# Antibody Fv variants against the head-to-tail connector protein

Target, the head-to-tail connector protein: MPEGIIAEVDEGFATIDFVDRSLRGPGLAKLIEIGGGESIDTLTRSGPRRQYRVPEGNAREAGLLDDPADAAPAPEPVVLPEGEPNEDWKFDQLKAYAADHDVDTDGMRSKAEVLAAIQGAGDPS

Starting Fv, numbered sequentially along each chain: VH: QVQLVQSGAEVKKPGSSVKVSCKASGGSFSINAYSWVRQAPGQGLEYLGEVLPIFDLTNYNKKFKGRVTITADKSTSTAYMELSSLRSEDTAVYYCARLNSVDLKNPHSENYWGQGTMVTVSS VL: DVVMTQSPLSLPVTLGQPASISCRSSQSLQFSENMNFLNWFQQRPGQSPRRLIYKASNRDSGVPDRFSGSGSGTDFTLKISRVEAEDVGVYYCMQHYYGLPTFGQGTKLEIK

A model of the two together, with the target as the first chain:
Amino acid sequence: MPEGIIAEVDEGFATIDFVDRSLRGPGLAKLIEIGGGESIDTLTRSGPRRQYRVPEGNAREAGLLDDPADAAPAPEPVVLPEGEPNEDWKFDQLKAYAADHDVDTDGMRSKAEVLAAIQGAGDPS
Amino acid sequence: QVQLVQSGAEVKKPGSSVKVSCKASGGSFSINAYSWVRQAPGQGLEYLGEVLPIFDLTNYNKKFKGRVTITADKSTSTAYMELSSLRSEDTAVYYCARLNSVDLKNPHSENYWGQGTMVTVSS
Amino acid sequence: DVVMTQSPLSLPVTLGQPASISCRSSQSLQFSENMNFLNWFQQRPGQSPRRLIYKASNRDSGVPDRFSGSGSGTDFTLKISRVEAEDVGVYYCMQHYYGLPTFGQGTKLEIK
């Protein structure tokens, strides 16, 4: 959320208050460019400033909201593919498999390194 | 560089109207608000209102009870202020000003004023 | 309405000496810890106003560094560290946080 703007997201819409009045023109111009003038609902209230209600995605694209990454969701467990590790697995999947099978992959920066370590450790006789 | 050039001095009779123009150059006209401020002889500054051309948004000082109309013409990059039902108390220099200038990534702001337009109301 | 009150209204100053102008707002102009919507303007005799300071403490381009602004919330100060002859004029504070902007009454700075 840019400094000088208050934004509240509710039910898929953002309500924008341009507290810094110098940001209003540029902000509305971006919102018009993204969704057209009809996408902006002007709210008249008993407050000091008019507010503008727009689709949440439009406000986010315009840079008027905080980055969702600042409120990142809880990490999800890594889901391993069926079968044995191979080149089609993602990097984090290969590292998760390695950890589950007691293969040390700390410091490895490529899928090829991790996969090679897994394959070397899994060679019992 | 932005410049605001206002129309010339006016002498008006009580009860008439005056319309002052403010031509902007050197910057994007439609995304910047244009404010009007007046100054009676020997007095301080008094805010009249503004227009933001891109959304045709206006905001007026209630003291004037609807006597002020502020408009913008995007095709000529010109803002206008019209004051109706003129009284001798309306004798003042009228300024246009652009108080816009901070983009969403750069917090610096710019401020520009016109040269002023003297409006004299006398019988 | 937000009332802006300046003190003093008349400020005679000896060349080379500091000057200080106070501005008080009837309501807080503070948005965040370091952001207050208070501007300072200078109007030299016979000229249009020009902004010196925005957001309480930021000098506009081309404003000499002898001008500084400070304060937060409701109490703000404009300082001139060494007054020069070209500083003669009227100084206004203005809020741009509530409703329409409102100006203080002005402070006339004169050389003794």
């Amino acid at each position: 959320m840019p400094e000088g703007i208050i934004a509240e997201v509710d039910e898929g819409f953002a309500t924008i208050d341009f507290v810094d009045r110098s940001l209003r023109g540029p902000g509305l111009a971006k919102l018009i460019e993204i969704g057209g003038g009809e996408s902006i609902d002007t709210l008249t209230r008993s407050g000091p400033r008019r507010q503008y209600r727009v689709p949440e995605g439009n406000a986010r694209e315009a840079g008027l909201l905080d980055d969702p990454a600042d409120a990142a969701p809880a990490p999800e467990p890594v889901v391993l593919p069926e079968g044995e590790p191979n080149e089609d697995w993602k990097f984090d999947q290969l590292k998760a498999y390695a950890a589950d099978h007691d293969v040390d992959t700390d410091g490895m920066r490529s899928k090829a390194e991790v996969l090679a370590a897994i394959q070397g450790a899994g060679d019992p006789s | 560089q932005v410049q605001l050039v206002q129309s010339g001095a006016e002498v008006k009779k009580p009860g008439s109207s005056v319309k002052v123009s403010c031509k902007a150059s050197g910057g994007s006209f439609s995304i910047n608000a244009y404010s009007w401020v007046r100054q009676a002889p020997g007095q301080g500054l008094e805010y009249l209102g503004e227009v933001l051309p891109i959304f045709d948004l206006t905001n007026y000082n209630k003291k004037f009870k609807g006597r002020v109309t502020i408009t913008a013409d995007k095709s000529t990059s010109t803002a206008y202020m019209e004051l109706s039902s003129l009284r001798s108390e309306d004798t003042a220099v009228y300024y246009c000003a652009r108080l816009n200038s901070v983009d969403l990534k750069n917090p610096h702001s710019e401020n520009y004023w016109g040269q002023g337009t003297m409006v004299t109301v006398s019988s | 309405d937000v009332v802006m009150t300046q003190s003093p209204l008349s400020l005679p100053v000896t060349l080379g000496q500091p000057a200080s102008i106070s501005c008080r707002s009837s309501q807080s102009l503070q948005f965040s810890e370091n952001m207050n919507f208070l501007n300072w303007f200078q109007q030299r005799p016979g000229q249009s106003p020009r902004r010196l300071i925005y957001k309480a403490s930021n000098r506009d381009s081309g404003v000499p560094d002898r001008f500084s602004g400070s304060g937060s919330g409701t109490d703000f100060t404009l300082k001139i560290s060494r007054v020069e002859a070209e500083d003669v004029g009227v100084y206004y504070c203005m809020q741009h946080y509530y409703g329409l902007p409102t100006f203080g009454q002005g402070t006339k700075l004169e050389i003794k």

All structures and outcomes were computed predictions, untested by experiment.

## Heavy-chain N100S and light-chain F37R

Together, these substitutions made predicted binding far weaker than in the starting Fv, which remained the working design. Light-chain F37 had rested against target V19 and D20, whereas heavy-chain N100 had only grazed target S22. Lost aromatic packing was a plausible cause, but the variant could not be placed reliably and neither change was isolated.

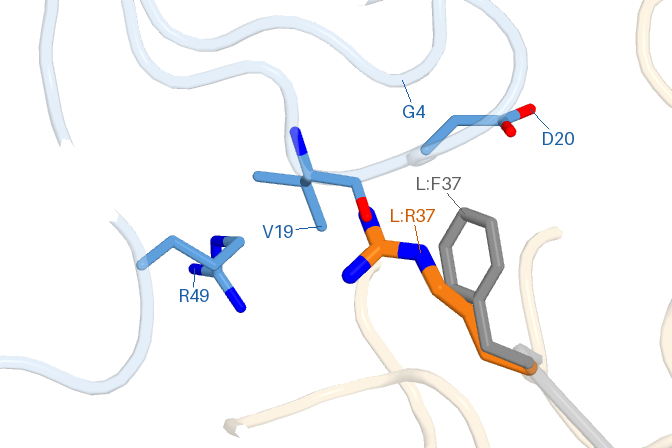
Light-chain F37R near target V19 and D20, overlaid on the earlier pose, with the old side chain gray, the new orange and the target blue. Here and below, any dashes link polar atoms that lie close in one sampled model; the text goes by what most predictions agree on, which may be fewer bonds.

## Heavy-chain E50K

The computed effect was a large decrease in binding. Heavy-chain E50 had formed a salt bridge with target R24. No dependable pose emerged, but lysine presumably replaced that attraction with repulsion.

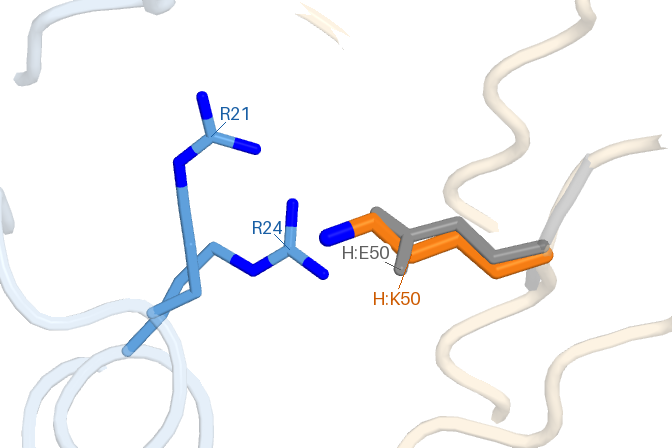
Heavy-chain E50K near target R21 and R24, overlaid on the earlier pose.

## Heavy-chain E50W and light-chain K55R

This variant was a far weaker predicted binder. Heavy-chain E50 and light-chain K55 had formed salt bridges with target R24 and D20, respectively. Arginine preserved charge while tryptophan removed it, making E50W the likelier cause, although the pose was too uncertain to tell.

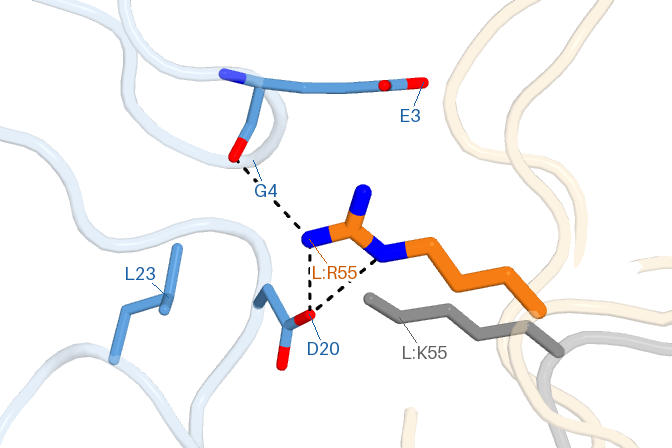
Light-chain K55R near target E3, D20 and L23.

## Heavy-chain V102Q and D103L

Modelled binding after these substitutions was essentially unchanged, and neither was kept. Heavy-chain Q102 loosened valine's contact with target S22, while heavy-chain L103 met target P26 where aspartate had lacked a steady partner. The two effects may have cancelled.

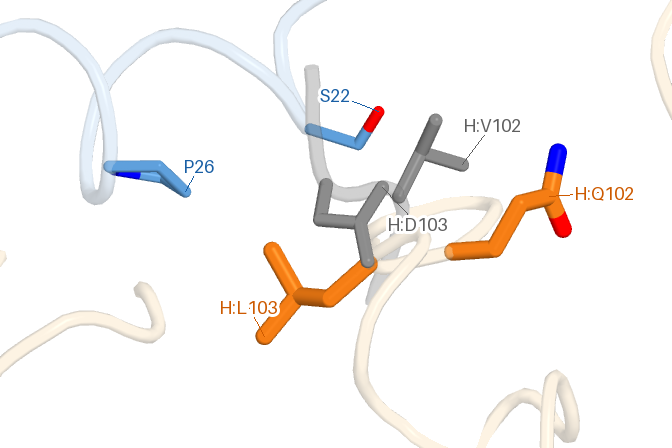
Heavy-chain V102Q and D103L near target S22 and P26, overlaid on the new pose.

## Heavy-chain N100Y and light-chain Y98P

In predicted binding, this pair was a step backward. Heavy-chain Y100 lay against target R21 and S22, but light-chain P98 gave up tyrosine's packing against target P48. A backbone hydrogen bond to target R49 also passed from light-chain Y97 to P98. Proline may have distorted its loop, though either substitution could have been responsible.

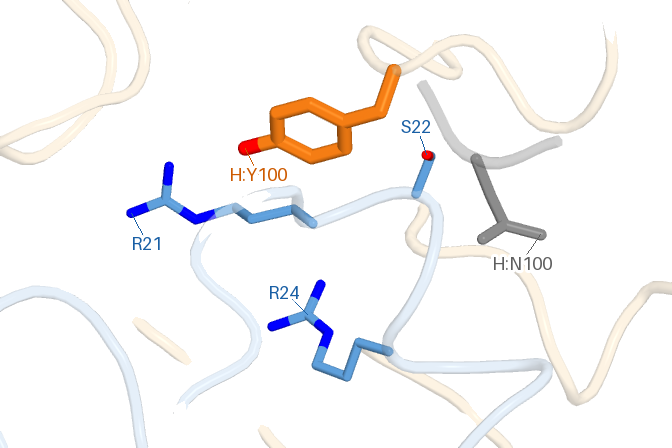
Heavy-chain N100Y near target R21, S22 and R24, overlaid on the new pose.

## Heavy-chain F55M and light-chain P101L

These substitutions made predicted binding stronger, and the variant became the working design. Heavy-chain M55 kept phenylalanine's contacts with target I32 and I40 and added L28, perhaps because a flexible side chain fitted this hydrophobic patch better. Light-chain L101 reached target R21, which proline had not steadily touched. That arginine also gained a salt bridge with heavy-chain E50 and lost packing with light-chain H96. Neither substitution could be credited alone.

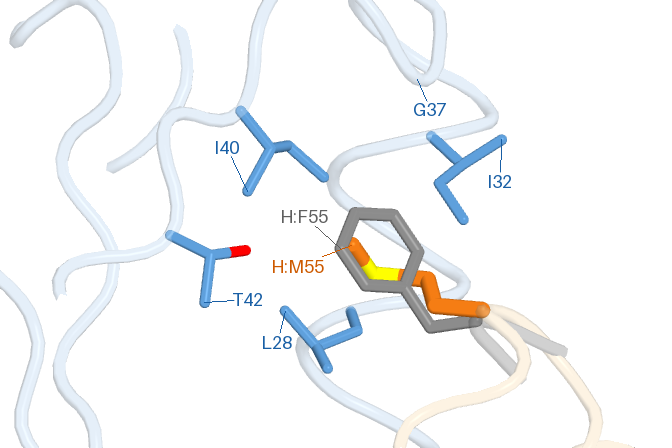
Heavy-chain F55M near target L28, I32 and I40.

## Heavy-chain L57I

The computed change in binding was negligible, so leucine stayed. Isoleucine preserved the contact with target Y52 and added one with R50, suggesting that either aliphatic shape sufficed.

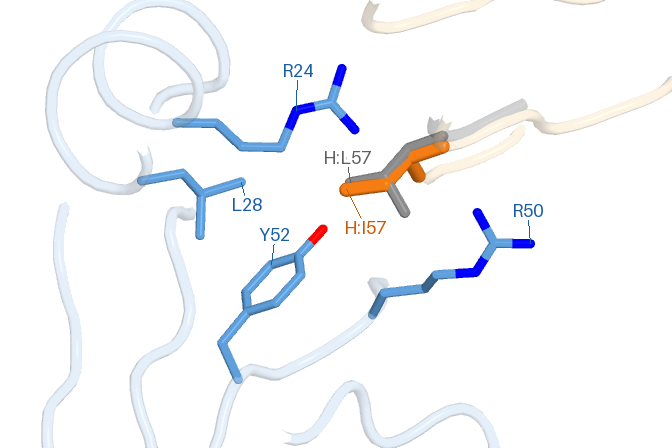
Heavy-chain L57I near target R50 and Y52.

## Light-chain F31L and F37K

The variant was predicted to bind far more weakly than the working design. Light-chain F31 had covered target G4, I6 and V19, whereas leucine reached only V19. Light-chain K37 traded packing against target V19 and D20 for a hydrogen bond to the V19 backbone. Light-chain M35 also lost target E3, and light-chain K55 its salt bridge with target D20. The aromatic pair therefore appeared to support this whole region.

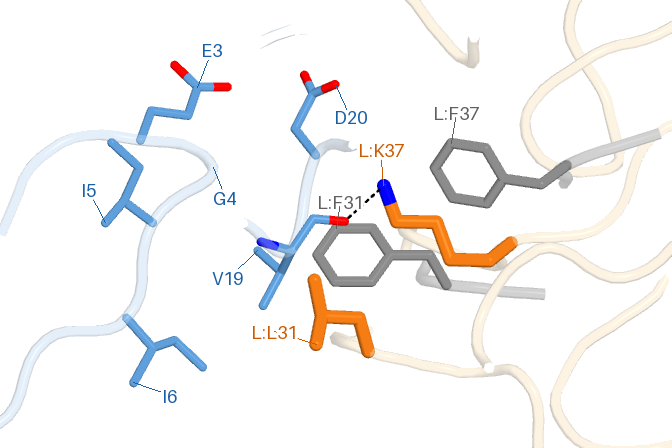
Light-chain F31L and F37K near target G4, I6, V19 and D20.

## Light-chain L101E

Modelled binding after this substitution improved, and it entered the working design. Leucine had merely leaned on target R21, while glutamate formed a salt bridge with it. As the only change, it suggested that matching this arginine's charge was worth more than hydrophobic contact.

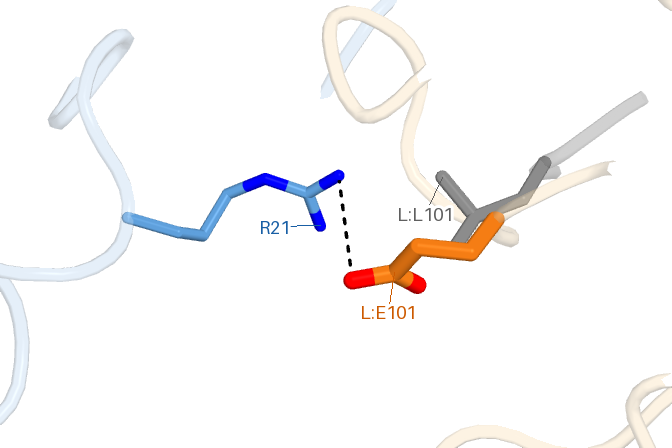
Light-chain L101E near target R21.

## Light-chain L100S and E101L

For predicted binding, this pair was a setback. Restoring leucine at light-chain 101 reduced the salt bridge with target R21 to packing, while light-chain 100 had no steady target contact in either form. This agreed with the preceding trial, although an indirect effect of serine remained possible.

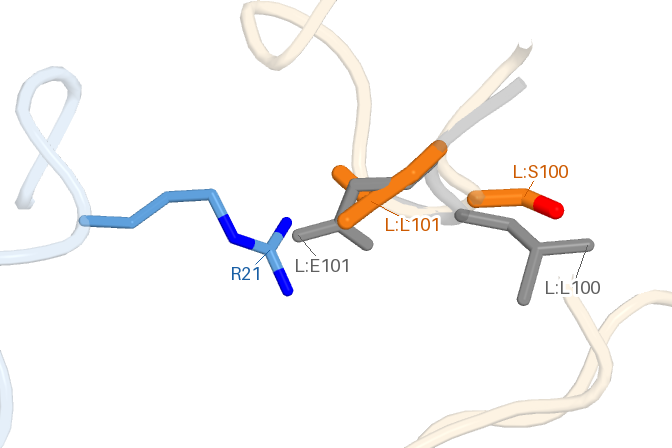
Light-chain E101L and L100S with target R21.

## Heavy-chain N59I and light-chain K55I

These substitutions made predicted binding weaker. Light-chain I55 lost lysine's salt bridge with target D20, a likely cost. Heavy-chain I59 only brushed target R21, R24 and R50, much as asparagine had brushed R50. New contacts from heavy-chain L104 to target L23 and K30, and from the heavy-chain P107 backbone to target S22, evidently did not compensate.

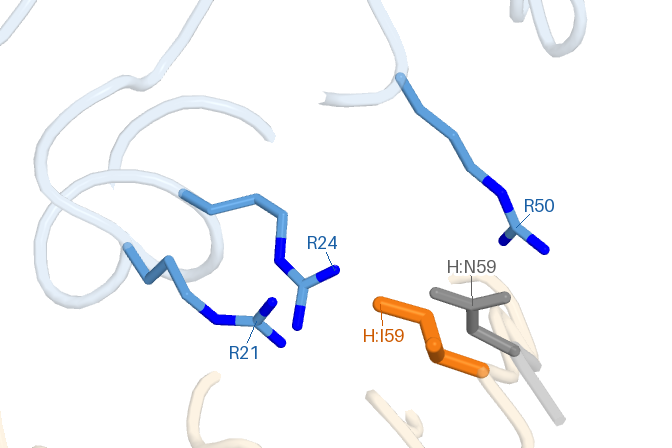
Heavy-chain N59I near target R21, R24 and R50.

## Heavy-chain S101P and L104I

No appreciable change in binding was computed, and the pair was set aside. Heavy-chain 101 still only skimmed target S22, and heavy-chain 104 had no consistent partner before or after, which probably explained the tolerance.

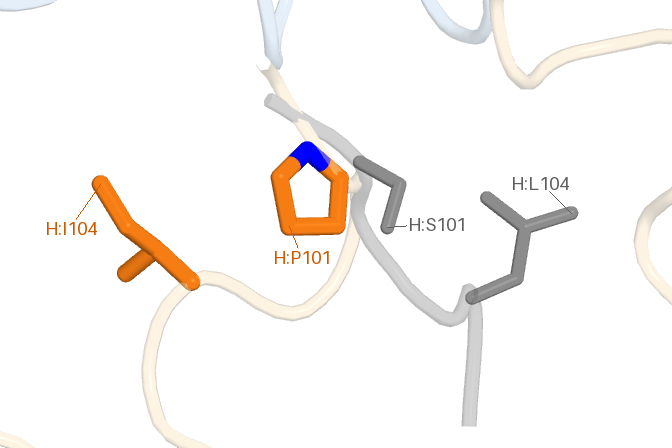
Heavy-chain L104I and S101P overlaid on the new pose, with no target residue near enough to draw.

## Heavy-chain L52H

This variant was a much weaker predicted binder than the working design. Leucine had fitted against target R24 and G25, but histidine retained only R24, while heavy-chain I54 picked up target L28. Glycine leaves a helix surface open to close packing, which a polar ring may have matched poorly.

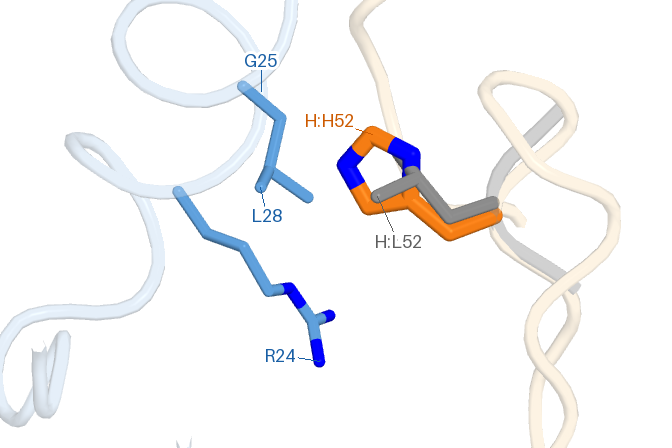
Heavy-chain L52H near target R24, G25 and L28.

## Light-chain H96D and G99D

With these substitutions, modelled binding improved, and both joined the working design. Light-chain D96, like histidine, lay against target R21 and made a backbone hydrogen bond to it. Light-chain D99 replaced glycine's backbone hydrogen bond to target R21 with a salt bridge, kept the backbone bond with target P48, and added packing against R49 and a hydrogen bond to the R50 backbone. Heavy-chain L52 lost contact with target G25, so that contact alone seemed insufficient to explain L52H. Added negative charge plausibly suited this arginine-rich surface, though neither aspartate was tested alone.

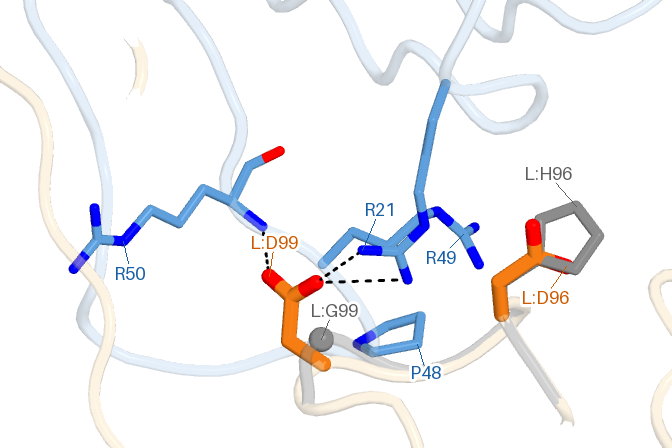
Light-chain G99D and H96D near target R21, P48, R49 and R50, overlaid on the new pose.

## Heavy-chain F29N and N59Q

In terms of predicted binding, this pair fell behind the working design. Heavy-chain N59 had by then settled against target R50, whereas glutamine only grazed R50 and R21. Heavy-chain 29 had no steady target contact, but phenylalanine may have braced its loop. The pose shifted, separating heavy-chain N100 from target R21 and heavy-chain V102 from target S22 and P26. Gains elsewhere, including a salt bridge from heavy-chain E50 to target R21, apparently fell short.

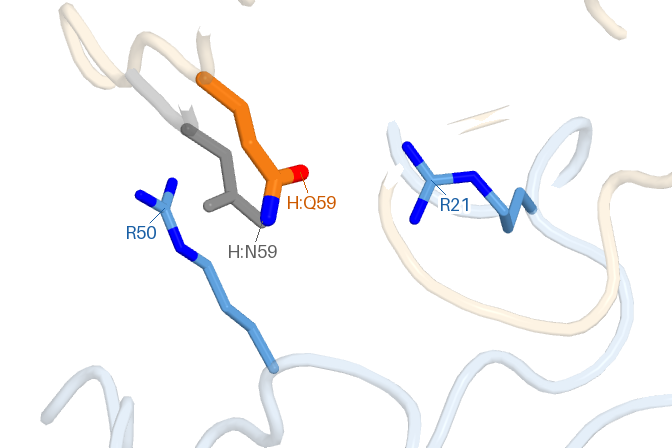
Heavy-chain N59Q near target R21 and R50.

## Light-chain M35I and Y98F

These substitutions made predicted binding little different and were not adopted. Light-chain I35 still touched target E3, and light-chain F98 kept both the packing against target P48 and the backbone hydrogen bond to target R21. The tyrosine hydroxyl thus seemed dispensable.

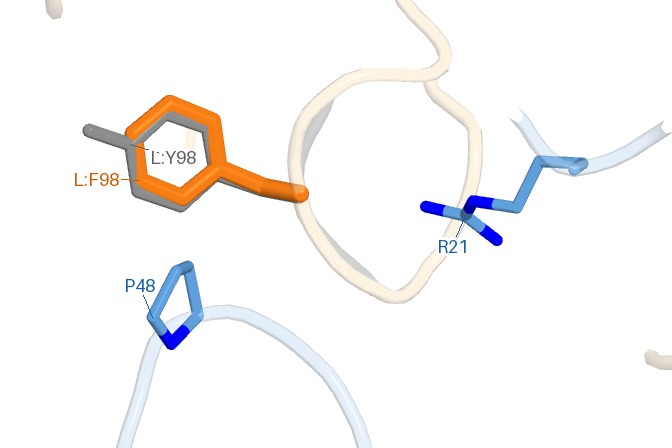
Light-chain Y98F near target R21 and P48.

## Heavy-chain L104M and P107A

The computed effect on binding was again negligible, leaving the working design in place. Neither position engaged the target consistently before or after, in keeping with that result.

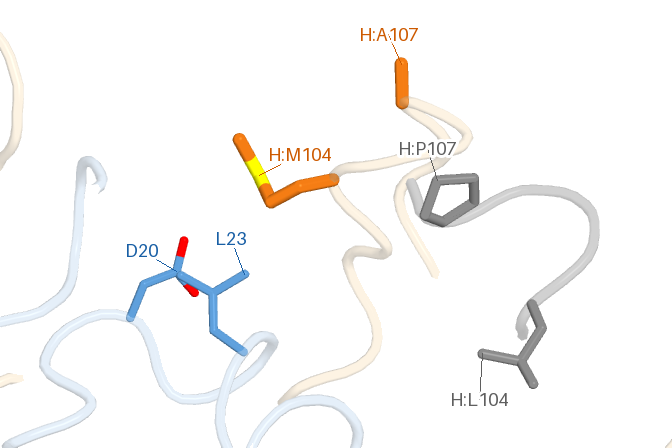
Heavy-chain L104M and P107A with target D20 and L23, overlaid on the new pose.

## Heavy-chain F55M with light-chain H96D, G99D and P101E

The best-ranked design carried these substitutions and was predicted to bind far better than the starting Fv, with a confidently modelled interface.

Final sequence: VH: QVQLVQSGAEVKKPGSSVKVSCKASGGSFSINAYSWVRQAPGQGLEYLGEVLPIMDLTNYNKKFKGRVTITADKSTSTAYMELSSLRSEDTAVYYCARLNSVDLKNPHSENYWGQGTMVTVSS VL: DVVMTQSPLSLPVTLGQPASISCRSSQSLQFSENMNFLNWFQQRPGQSPRRLIYKASNRDSGVPDRFSGSGSGTDFTLKISRVEAEDVGVYYCMQDYYDLETFGQGTKLEIK

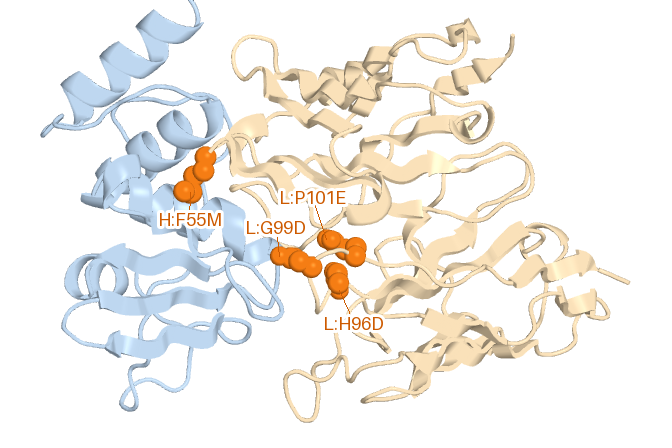
The final complex, with the target pale blue, the binder pale orange and side chains differing from the start as orange spheres.

The predictions favored complementary charges: acidic light-chain 101 and probably 99 facing target R21, heavy-chain E50 facing target R24, and light-chain K55 facing target D20. Around these, they favored nonpolar packing, with aromatic light-chain 31 and 37 over target V19, an aromatic light-chain 98 against target P48, heavy-chain L52 beside target R24, and heavy-chain M55 against target L28 and I40. Conservative changes at heavy-chain 57 and light-chain 35 were tolerated, as were those tried at heavy-chain 101 to 104 and 107.

The predictions disfavored variants that removed the charge pairs, replaced the light-chain aromatics with nonaromatic residues or put histidine at heavy-chain 52. Variants altering heavy-chain N59 or N100 also ranked lower, though always alongside another substitution. Extra contacts alone did not reliably improve predicted binding.